The starting design was a 66-residue minibinder set against a protein of peptidase inhibitor family I36. All structures described here were computed, and the effects on binding were inferred from those models rather than measured.

Target sequence: MRKMFSAAAAFATAATAVVAMSGAAQAAPADDSWDGCPYGAVCIYGQGVVPANNPHPTDVYYSYGAHNLSNQVGNHWVLNNQYGGASMSLCKGYNGTDCGTPIAQGYGVNADLTPINSITLNRP

Starting binder: QVRRIRRSSGDLSVDLTGMSREEAVEAIMEAMREASGGPDFESEAERRAFAERYVDAGYNFFALKQ

Structure prediction before any mutation:
């Protein structure tokens, strides 16, 4: 099981590195970025945006603790690309209060952020 | 049959829309077994309790990093 991504297809595309505009050939996404969410971050995507189709988060958070949100209306994908057992929560209050079920590392949800006023990045 | 995997975002995603609660829990549990990340569980009962919390949180769409 641990060798799934080590079986990545051999790339014989050195002939035209111009087509390397795909990030997959660089293996940088395999450095644990997730649909444009950097490794170690929690990311929020724009309303109605599907991360796999538009891998450009609008908000990226790295530090543990609360982060107040503004103008997050309707449904958004939130990806938790943290590691080491870290989780994150969507909170109705500001400053990390009134928080919902923690979202484990490597998990994401599409949620209505209208009532959400902060998120927390939680230490393991 | 579990509605395990639908591609909606990321490498692995689950759309729970239209599922009964039991179907939704089973879909999340199956996705958790296929994902390479996430928390470790000491038992299937613990995994199920975790999945139930996610389903009961009211989200319909989940993504799991492979």
């Amino acid at each position: 099981m641990r060798k799934m991504f080590s079986a990545a297809a051999a790339f014989a595309t050195a002939a035209t590195a111009v087509v390397a505009m795909s990030g997959a050939a660089q293996a940088a996404p395999a450095d644990d970025s997730w649909d444009g969410c950097p490794y170690g971050a929690v990311c929020i995507y724009g309303q109605g945006v599907v991360p796999a189709n538009n891998p450009h988060p609008t908000d990226v958070y790295y530090s543990y603790g609360a982060h107040n949100l503004s103008n997050q209306v309707g449904n958004h994908w939130v990806l938790n690309n943290q590691y080491g057992g870290a989780s994150m929560s969507l909170c109705k209050g500001y400053n990390g209060t009134d928080c919902g079920t923690p979202i484990a590392q490597g998990y994401g949800v599409n949620a209505d952020l209208t009532p959400i006023n902060s998120i927390t990045l939680n230490r393991p | 049959q579990v509605r395990r995997i639908r591609r909606s975002s990321g490498d692995l995603s689950v759309d729970l829309t239209g599922m009964s609660r039991e179907e939704a829990v089973e879909a999340i549990m199956e996705a958790m077994r296929e994902a390479s990340g996430g928390p470790d569980f000491e038992s299937e009962a613990e995994r199920r309790a975790f999945a139930e919390r996610y389903v009961d949180a009211g989200y319909n769409f989940f993504a799991l990093k492979q």

The binder's third strand ran along a target strand, with backbone hydrogen bonds from binder Phe61, Ala63 and Lys65 to target Asn110, Gly108 and Gly106. Binder Met32, Pro39, Tyr54 and Leu64 gathered around target Tyr107, and the second helix lay against the target loop from Thr101 to Ala104. Binder Ser9 and Asp11 sat near target Asp35. Each mutant was built on the best design so far, the template, and compared with it.

The first mutant, S8I, was a far poorer predicted binder. Ser8, in the binder's first strand, had no consistent contact with the target, yet with isoleucine there the model could not place the binder reliably. The contacts did not explain this.

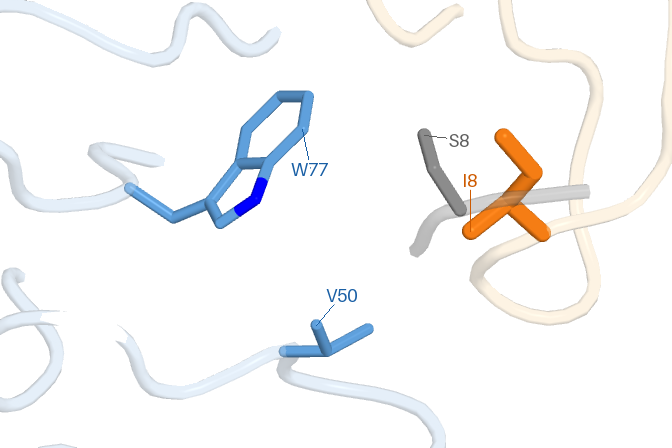
S8I near target Val50 and Trp77, with the old side chain gray, the new one orange and target residues blue. Here and below, any dashes link polar atoms that lie close in one sampled model; the text goes by what most predictions agree on, which may be fewer bonds.

S9W also ranked far worse. Ser9, in a binder loop, had only grazed target Asp35 and Ala52, and the mutant had no dependable binding position. A large indole ring may have been too much for this small, polar site.

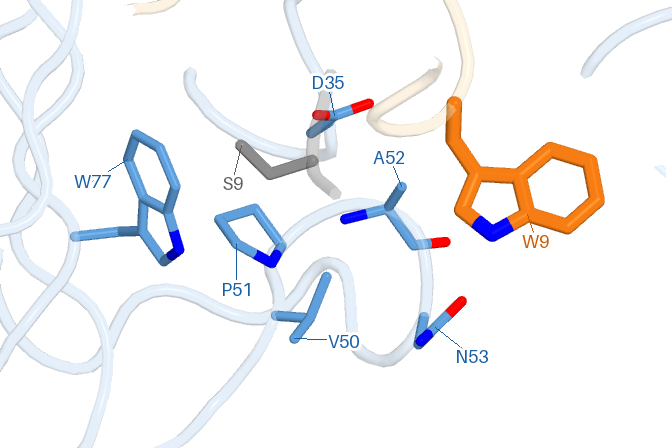
S9W, laid onto the template's pose, with target Asp35, Ala52 and Trp77.

A57G made binding less likely, by the model. Both alanine and glycine brushed target Thr101, so the contacts offered no explanation. Glycine favors helices less than alanine does and may have loosened the binder's second helix.

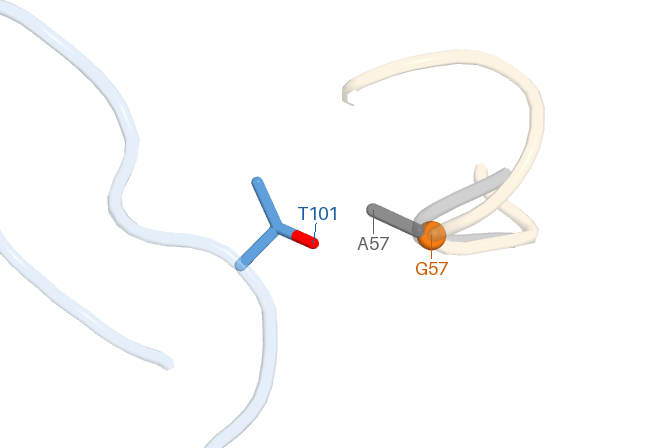
A57G beside target Thr101, with the old binder laid onto the new pose.

With K65L, the design ranked far worse. Besides pairing with target Gly106, Lys65 had rested against target Trp34 and hydrogen-bonded to Asn81 and the backbone of Asp32. Leucine has no amino group for such side-chain bonds, which probably explained why no convincing complex emerged.

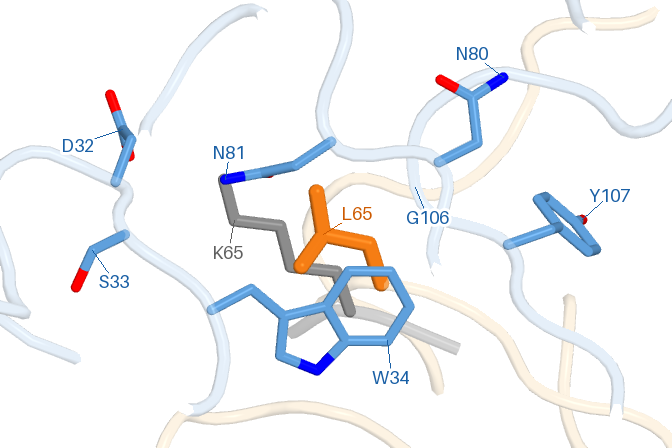
K65L, laid onto the template's pose, with target Asp32, Trp34, Asn81 and Gly106.

Y54F gave a much poorer predicted binder. From the second helix, Tyr54 had lain against target Thr101, Ile103 and Tyr107 and hydrogen-bonded to the backbone of Ala104. Phenylalanine lacks only the hydroxyl, yet the binder's placement became uncertain, suggesting that this bond helped fix the helix against the target loop.

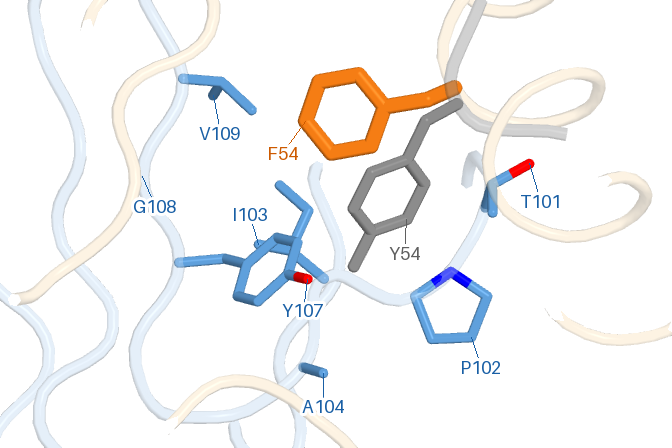
Y54F among target Thr101, Ile103, Ala104 and Tyr107.

S9L was far less likely to bind, by the model. As with tryptophan, serine's light contact with target Asp35 and Ala52 gave way to an unresolved binding position. Together, the two mutants suggested that this loop site disfavored larger hydrophobic side chains.

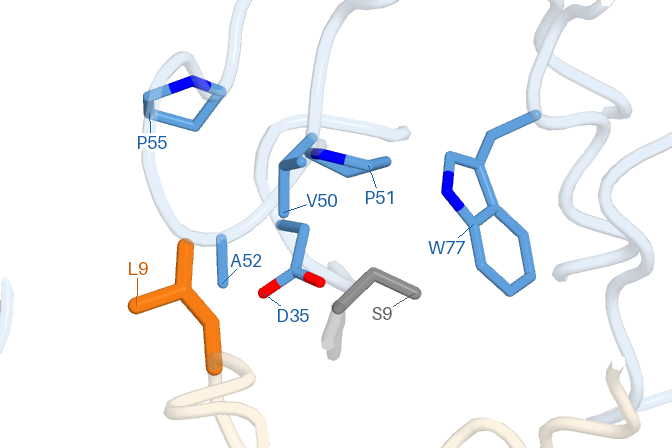
S9L, laid onto the template's pose, with target Asp35, Ala52 and Trp77.

The A63G mutant ranked far worse. Ala63, midway along the pairing strand, had set its methyl against target Trp34 and Trp77 while its backbone bonded to Gly108. With glycine the model found no trustworthy complex, perhaps because the tryptophans lost their partner and the strand became more flexible.

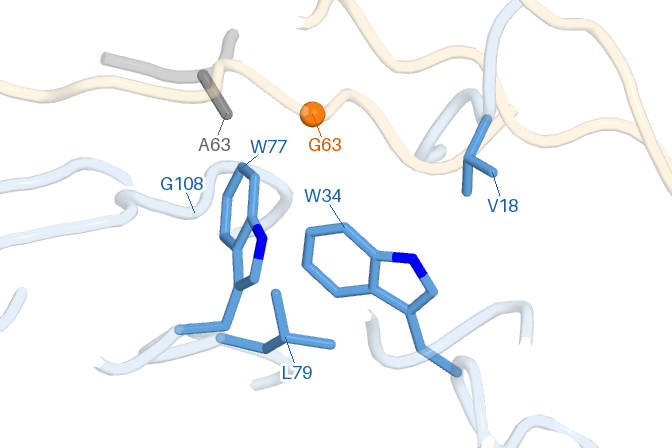
A63G with target Trp34, Trp77 and Gly108.

F61Y left the design much less likely to bind, by the model. Phe61 had leaned on target Trp77 and Asn110 and paired with the latter's backbone. The mutant could not be positioned with confidence; the added hydroxyl may have lacked room or a hydrogen-bond partner.

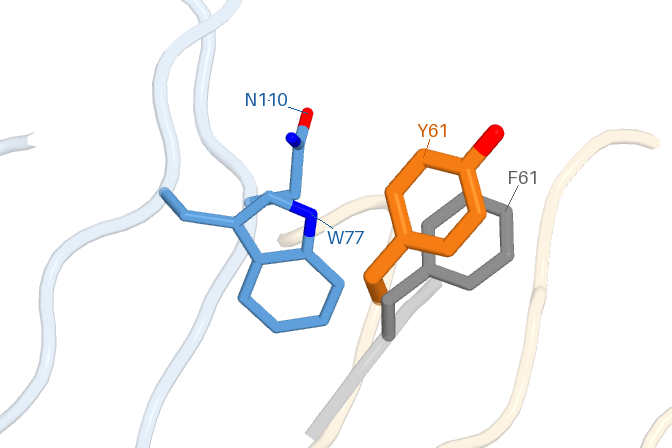
F61Y next to target Trp77 and Asn110.

F62W, one position along, was a far poorer predicted binder. Phe62 had made a nonpolar contact with target Val109, whereas the tryptophan mutant had no reliable placement. The larger ring may have fitted poorly beside the paired strands.

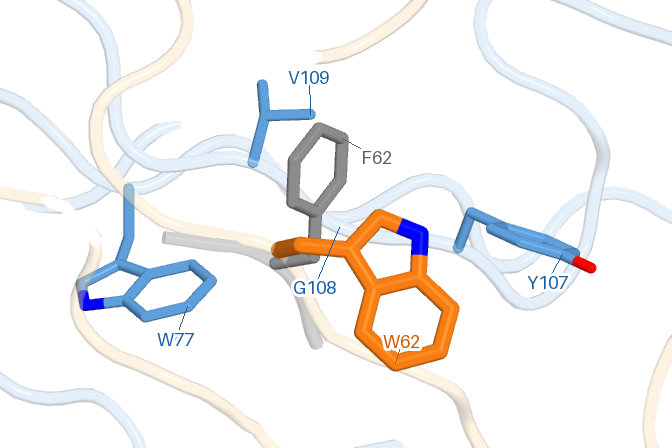
F62W with target Trp77, Tyr107, Gly108 and Val109.

D11T ranked far better and became the template. Asp11, in the binder's second strand, had held a negative charge close to that of target Asp35. Thr11 instead hydrogen-bonded to both Asp35 and Trp34. The gain plausibly came from exchanging a repulsion for a small, neutral side chain able to donate and accept hydrogen bonds.

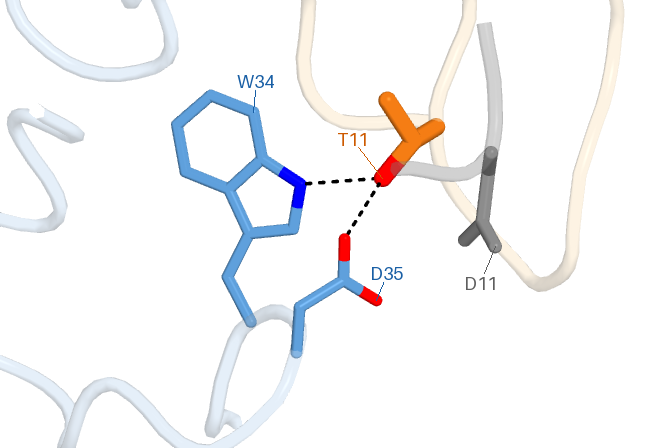
D11T with target Trp34 and Asp35, the old binder laid onto the new pose.

On the Thr11 template, R53N was far less likely to bind, by the model. Arg53, in the second helix, had only skimmed target Thr101, too little contact to explain why the mutant's placement became doubtful. Asparagine's weaker preference for helices was one possible cause.

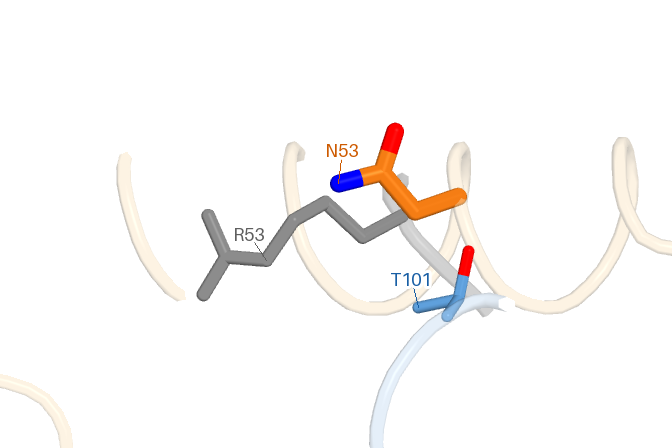
R53N near target Thr101.

F62H ranked far worse. Where phenylalanine had sat firmly against target Val109, histidine made only glancing contacts with Trp77, Tyr107, Gly108 and Val109. Binder Ala63 also lost its packing against target Trp34 and Gly108, although binder Gly38 gained a backbone hydrogen bond to target Gln105. The smaller, polar ring seemed a poor match for valine.

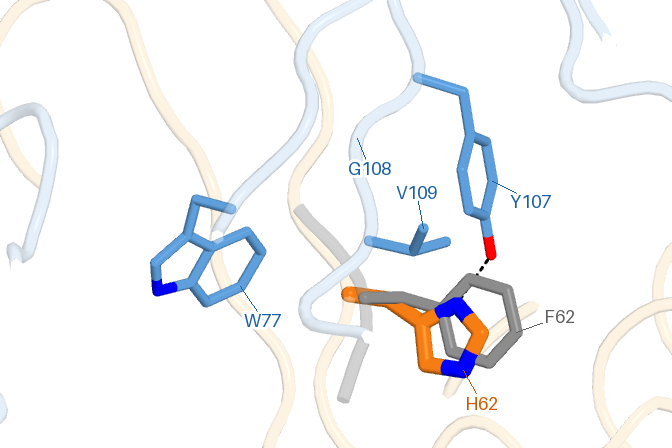
F62H with target Trp77, Tyr107, Gly108 and Val109.

K65L, repeated with Thr11 in place, was again a much poorer predicted binder. Lysine had still bonded to target Asp32 and Asn81, and leucine again left the complex ill-defined. The new bonds from Thr11 apparently could not compensate.

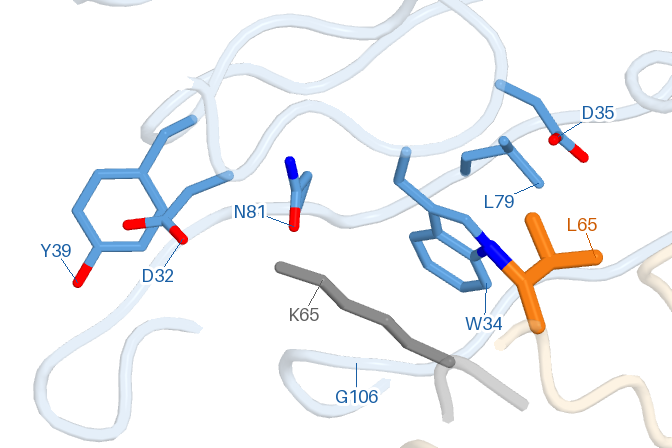
K65L with target Asp32, Trp34, Asn81 and Gly106.

K65R, too, ranked far worse. Arginine kept the positive charge, but the model could not settle on a binding position. Taken with leucine, this suggested that lysine's reach and compact amino group, beyond charge alone, suited the site formed by target Asp32, Trp34 and Asn81.

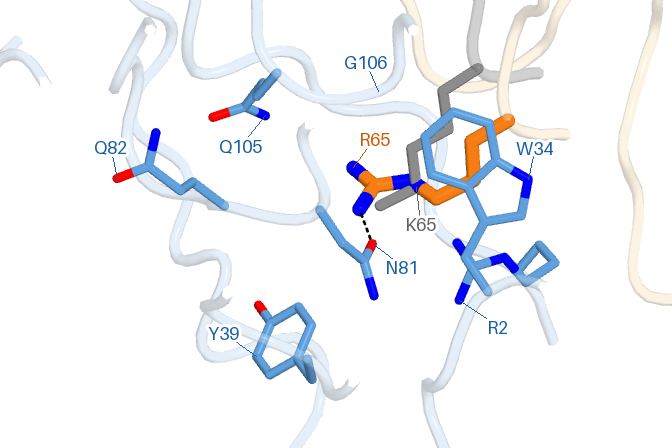
K65R with target Trp34, Asn81 and Gly106.

Binding became much less likely, by the model, with F61T. Phe61 had covered target Trp77 and Asn110, and the mutant had no credible placement. Threonine suits strands but offers little nonpolar surface. Given the tyrosine result, the site appeared to favor an aromatic ring with no polar addition.

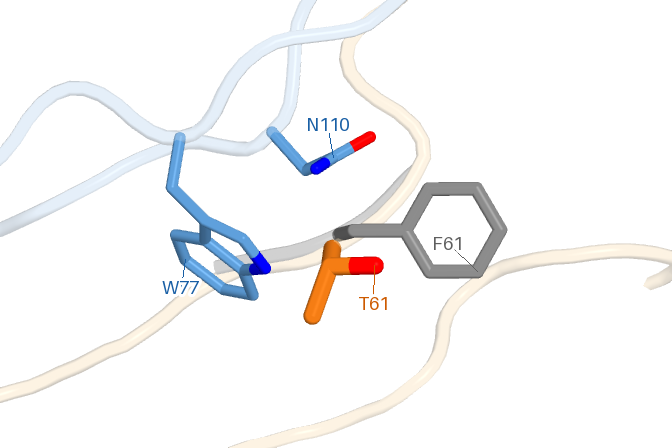
F61T next to target Trp77 and Asn110.

I28L was a better predicted binder and was carried forward with Thr11. Neither isoleucine nor leucine at this position in the first helix kept contact with the target, so any benefit was presumably indirect. Leucine favors helices more than the beta-branched isoleucine and may have improved the binder's own packing.

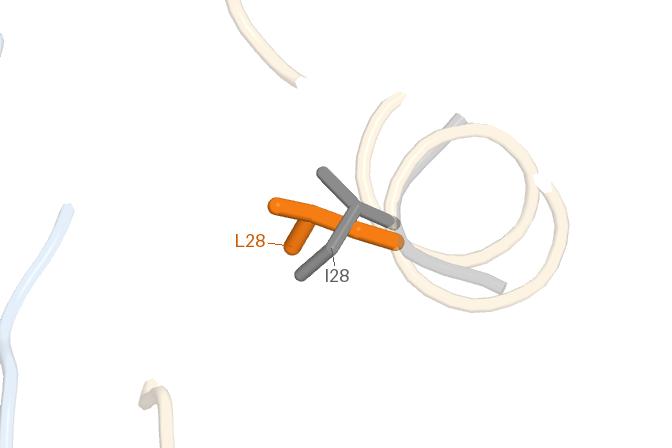
Close-up of I28L, with no target residue near enough to be drawn.

Retried on the Thr11 and Leu28 template, F62H again ranked far worse. Phenylalanine's contact with target Val109 dwindled to faint touches on Trp77, Gly108 and Val109. This time Ala63 lost nothing, which pointed to position 62 itself as the source of the penalty.

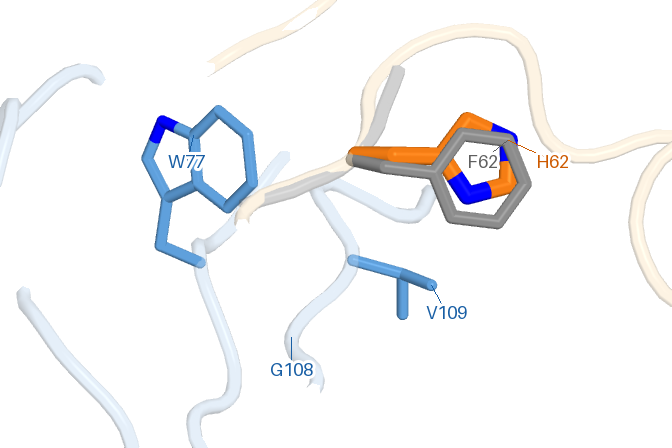
F62H with target Trp77, Gly108 and Val109.

A63D was about as likely to bind as the template, by the model, and was not kept. Aspartate retained alanine's contacts with target Trp34 and Trp77 and the backbone bond to Gly108, though it no longer packed against Gly108 and brought a like charge near target Asp35. Set beside the glycine result, this suggested that having a side chain against the tryptophans mattered more than its polarity. Why the charge was tolerated was unclear.

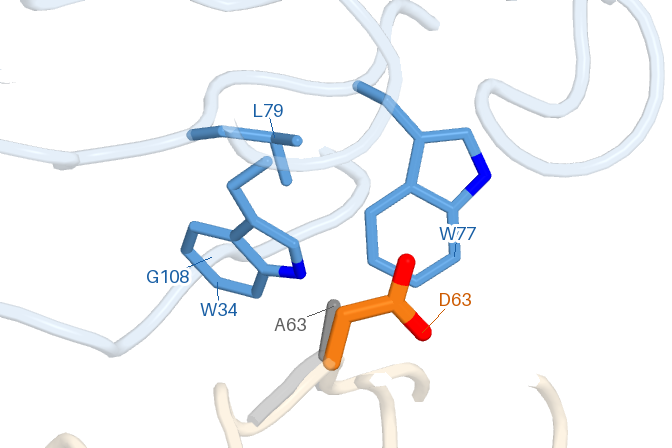
A63D with target Trp34, Trp77, Leu79 and Gly108.

L64K ranked worse. Leu64 had rested on target Tyr107, whereas Lys64 met Asp32, Trp34, Asn81 and Gly106, the partners of Lys65 in the template. Binder Phe61 lost its contacts with target Trp77 and Asn110, including the backbone bond, while binder Asn60 reached Asn110 and binder Tyr59 bonded to the backbone of target Thr101. The strand appeared to have slipped by one residue, putting the new lysine in the lysine site at the expense of the original pairing.

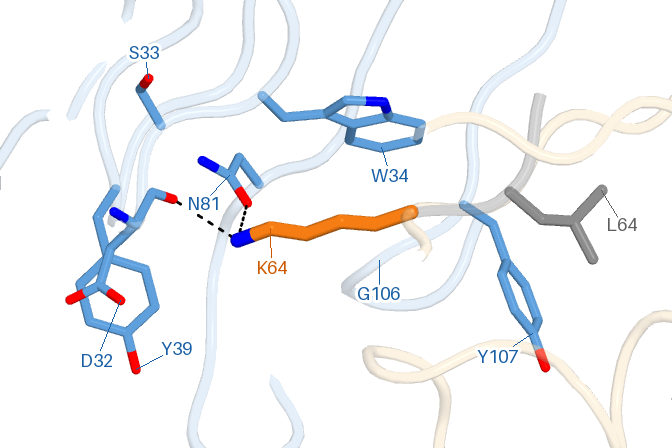
L64K with target Asp32, Trp34, Asn81, Gly106 and Tyr107.

The best design overall was D11T+I28L, which ranked far better than the start and had a confidently predicted interface.

Final binder: QVRRIRRSSGTLSVDLTGMSREEAVEALMEAMREASGGPDFESEAERRAFAERYVDAGYNFFALKQ

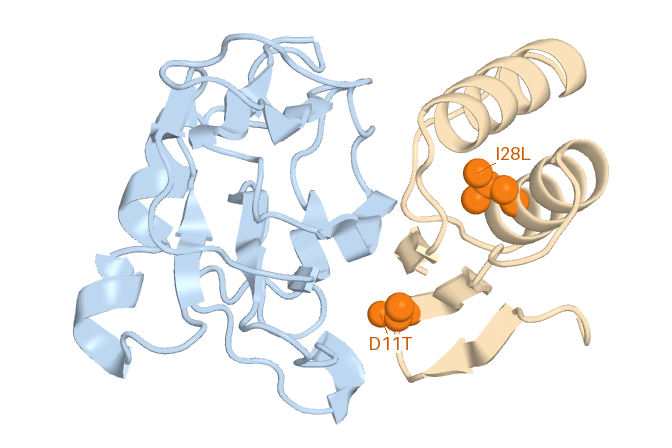
The final complex, with the target pale blue, the binder pale orange and the side chains that differ from the start as orange spheres.

For this target, the predictions favored a binder strand paired in register with target Gly106, Gly108 and Asn110. Along it they favored phenylalanine at 61 against target Trp77, phenylalanine at 62 against Val109, alanine or aspartate at 63 against Trp34 and Trp77, leucine at 64 against Tyr107, and lysine at 65 reaching Asp32 and Asn81. Beside the strand, they favored tyrosine at 54, with its hydroxyl available to the target loop backbone, and a small, neutral hydrogen-bonding residue at 11 facing target Trp34 and Asp35. Leucine was preferred at 28, away from the interface. Binder Met32, Pro39 and Tyr59 also contacted the target but were not varied.

The predictions argued against a negative charge at 11, larger hydrophobic residues at 8 or 9, glycine at 57 or 63, asparagine at 53, and a second lysine at 64 that could shift the strand. Even conservative substitutions at 54, 61, 62 and 65 carried large predicted penalties.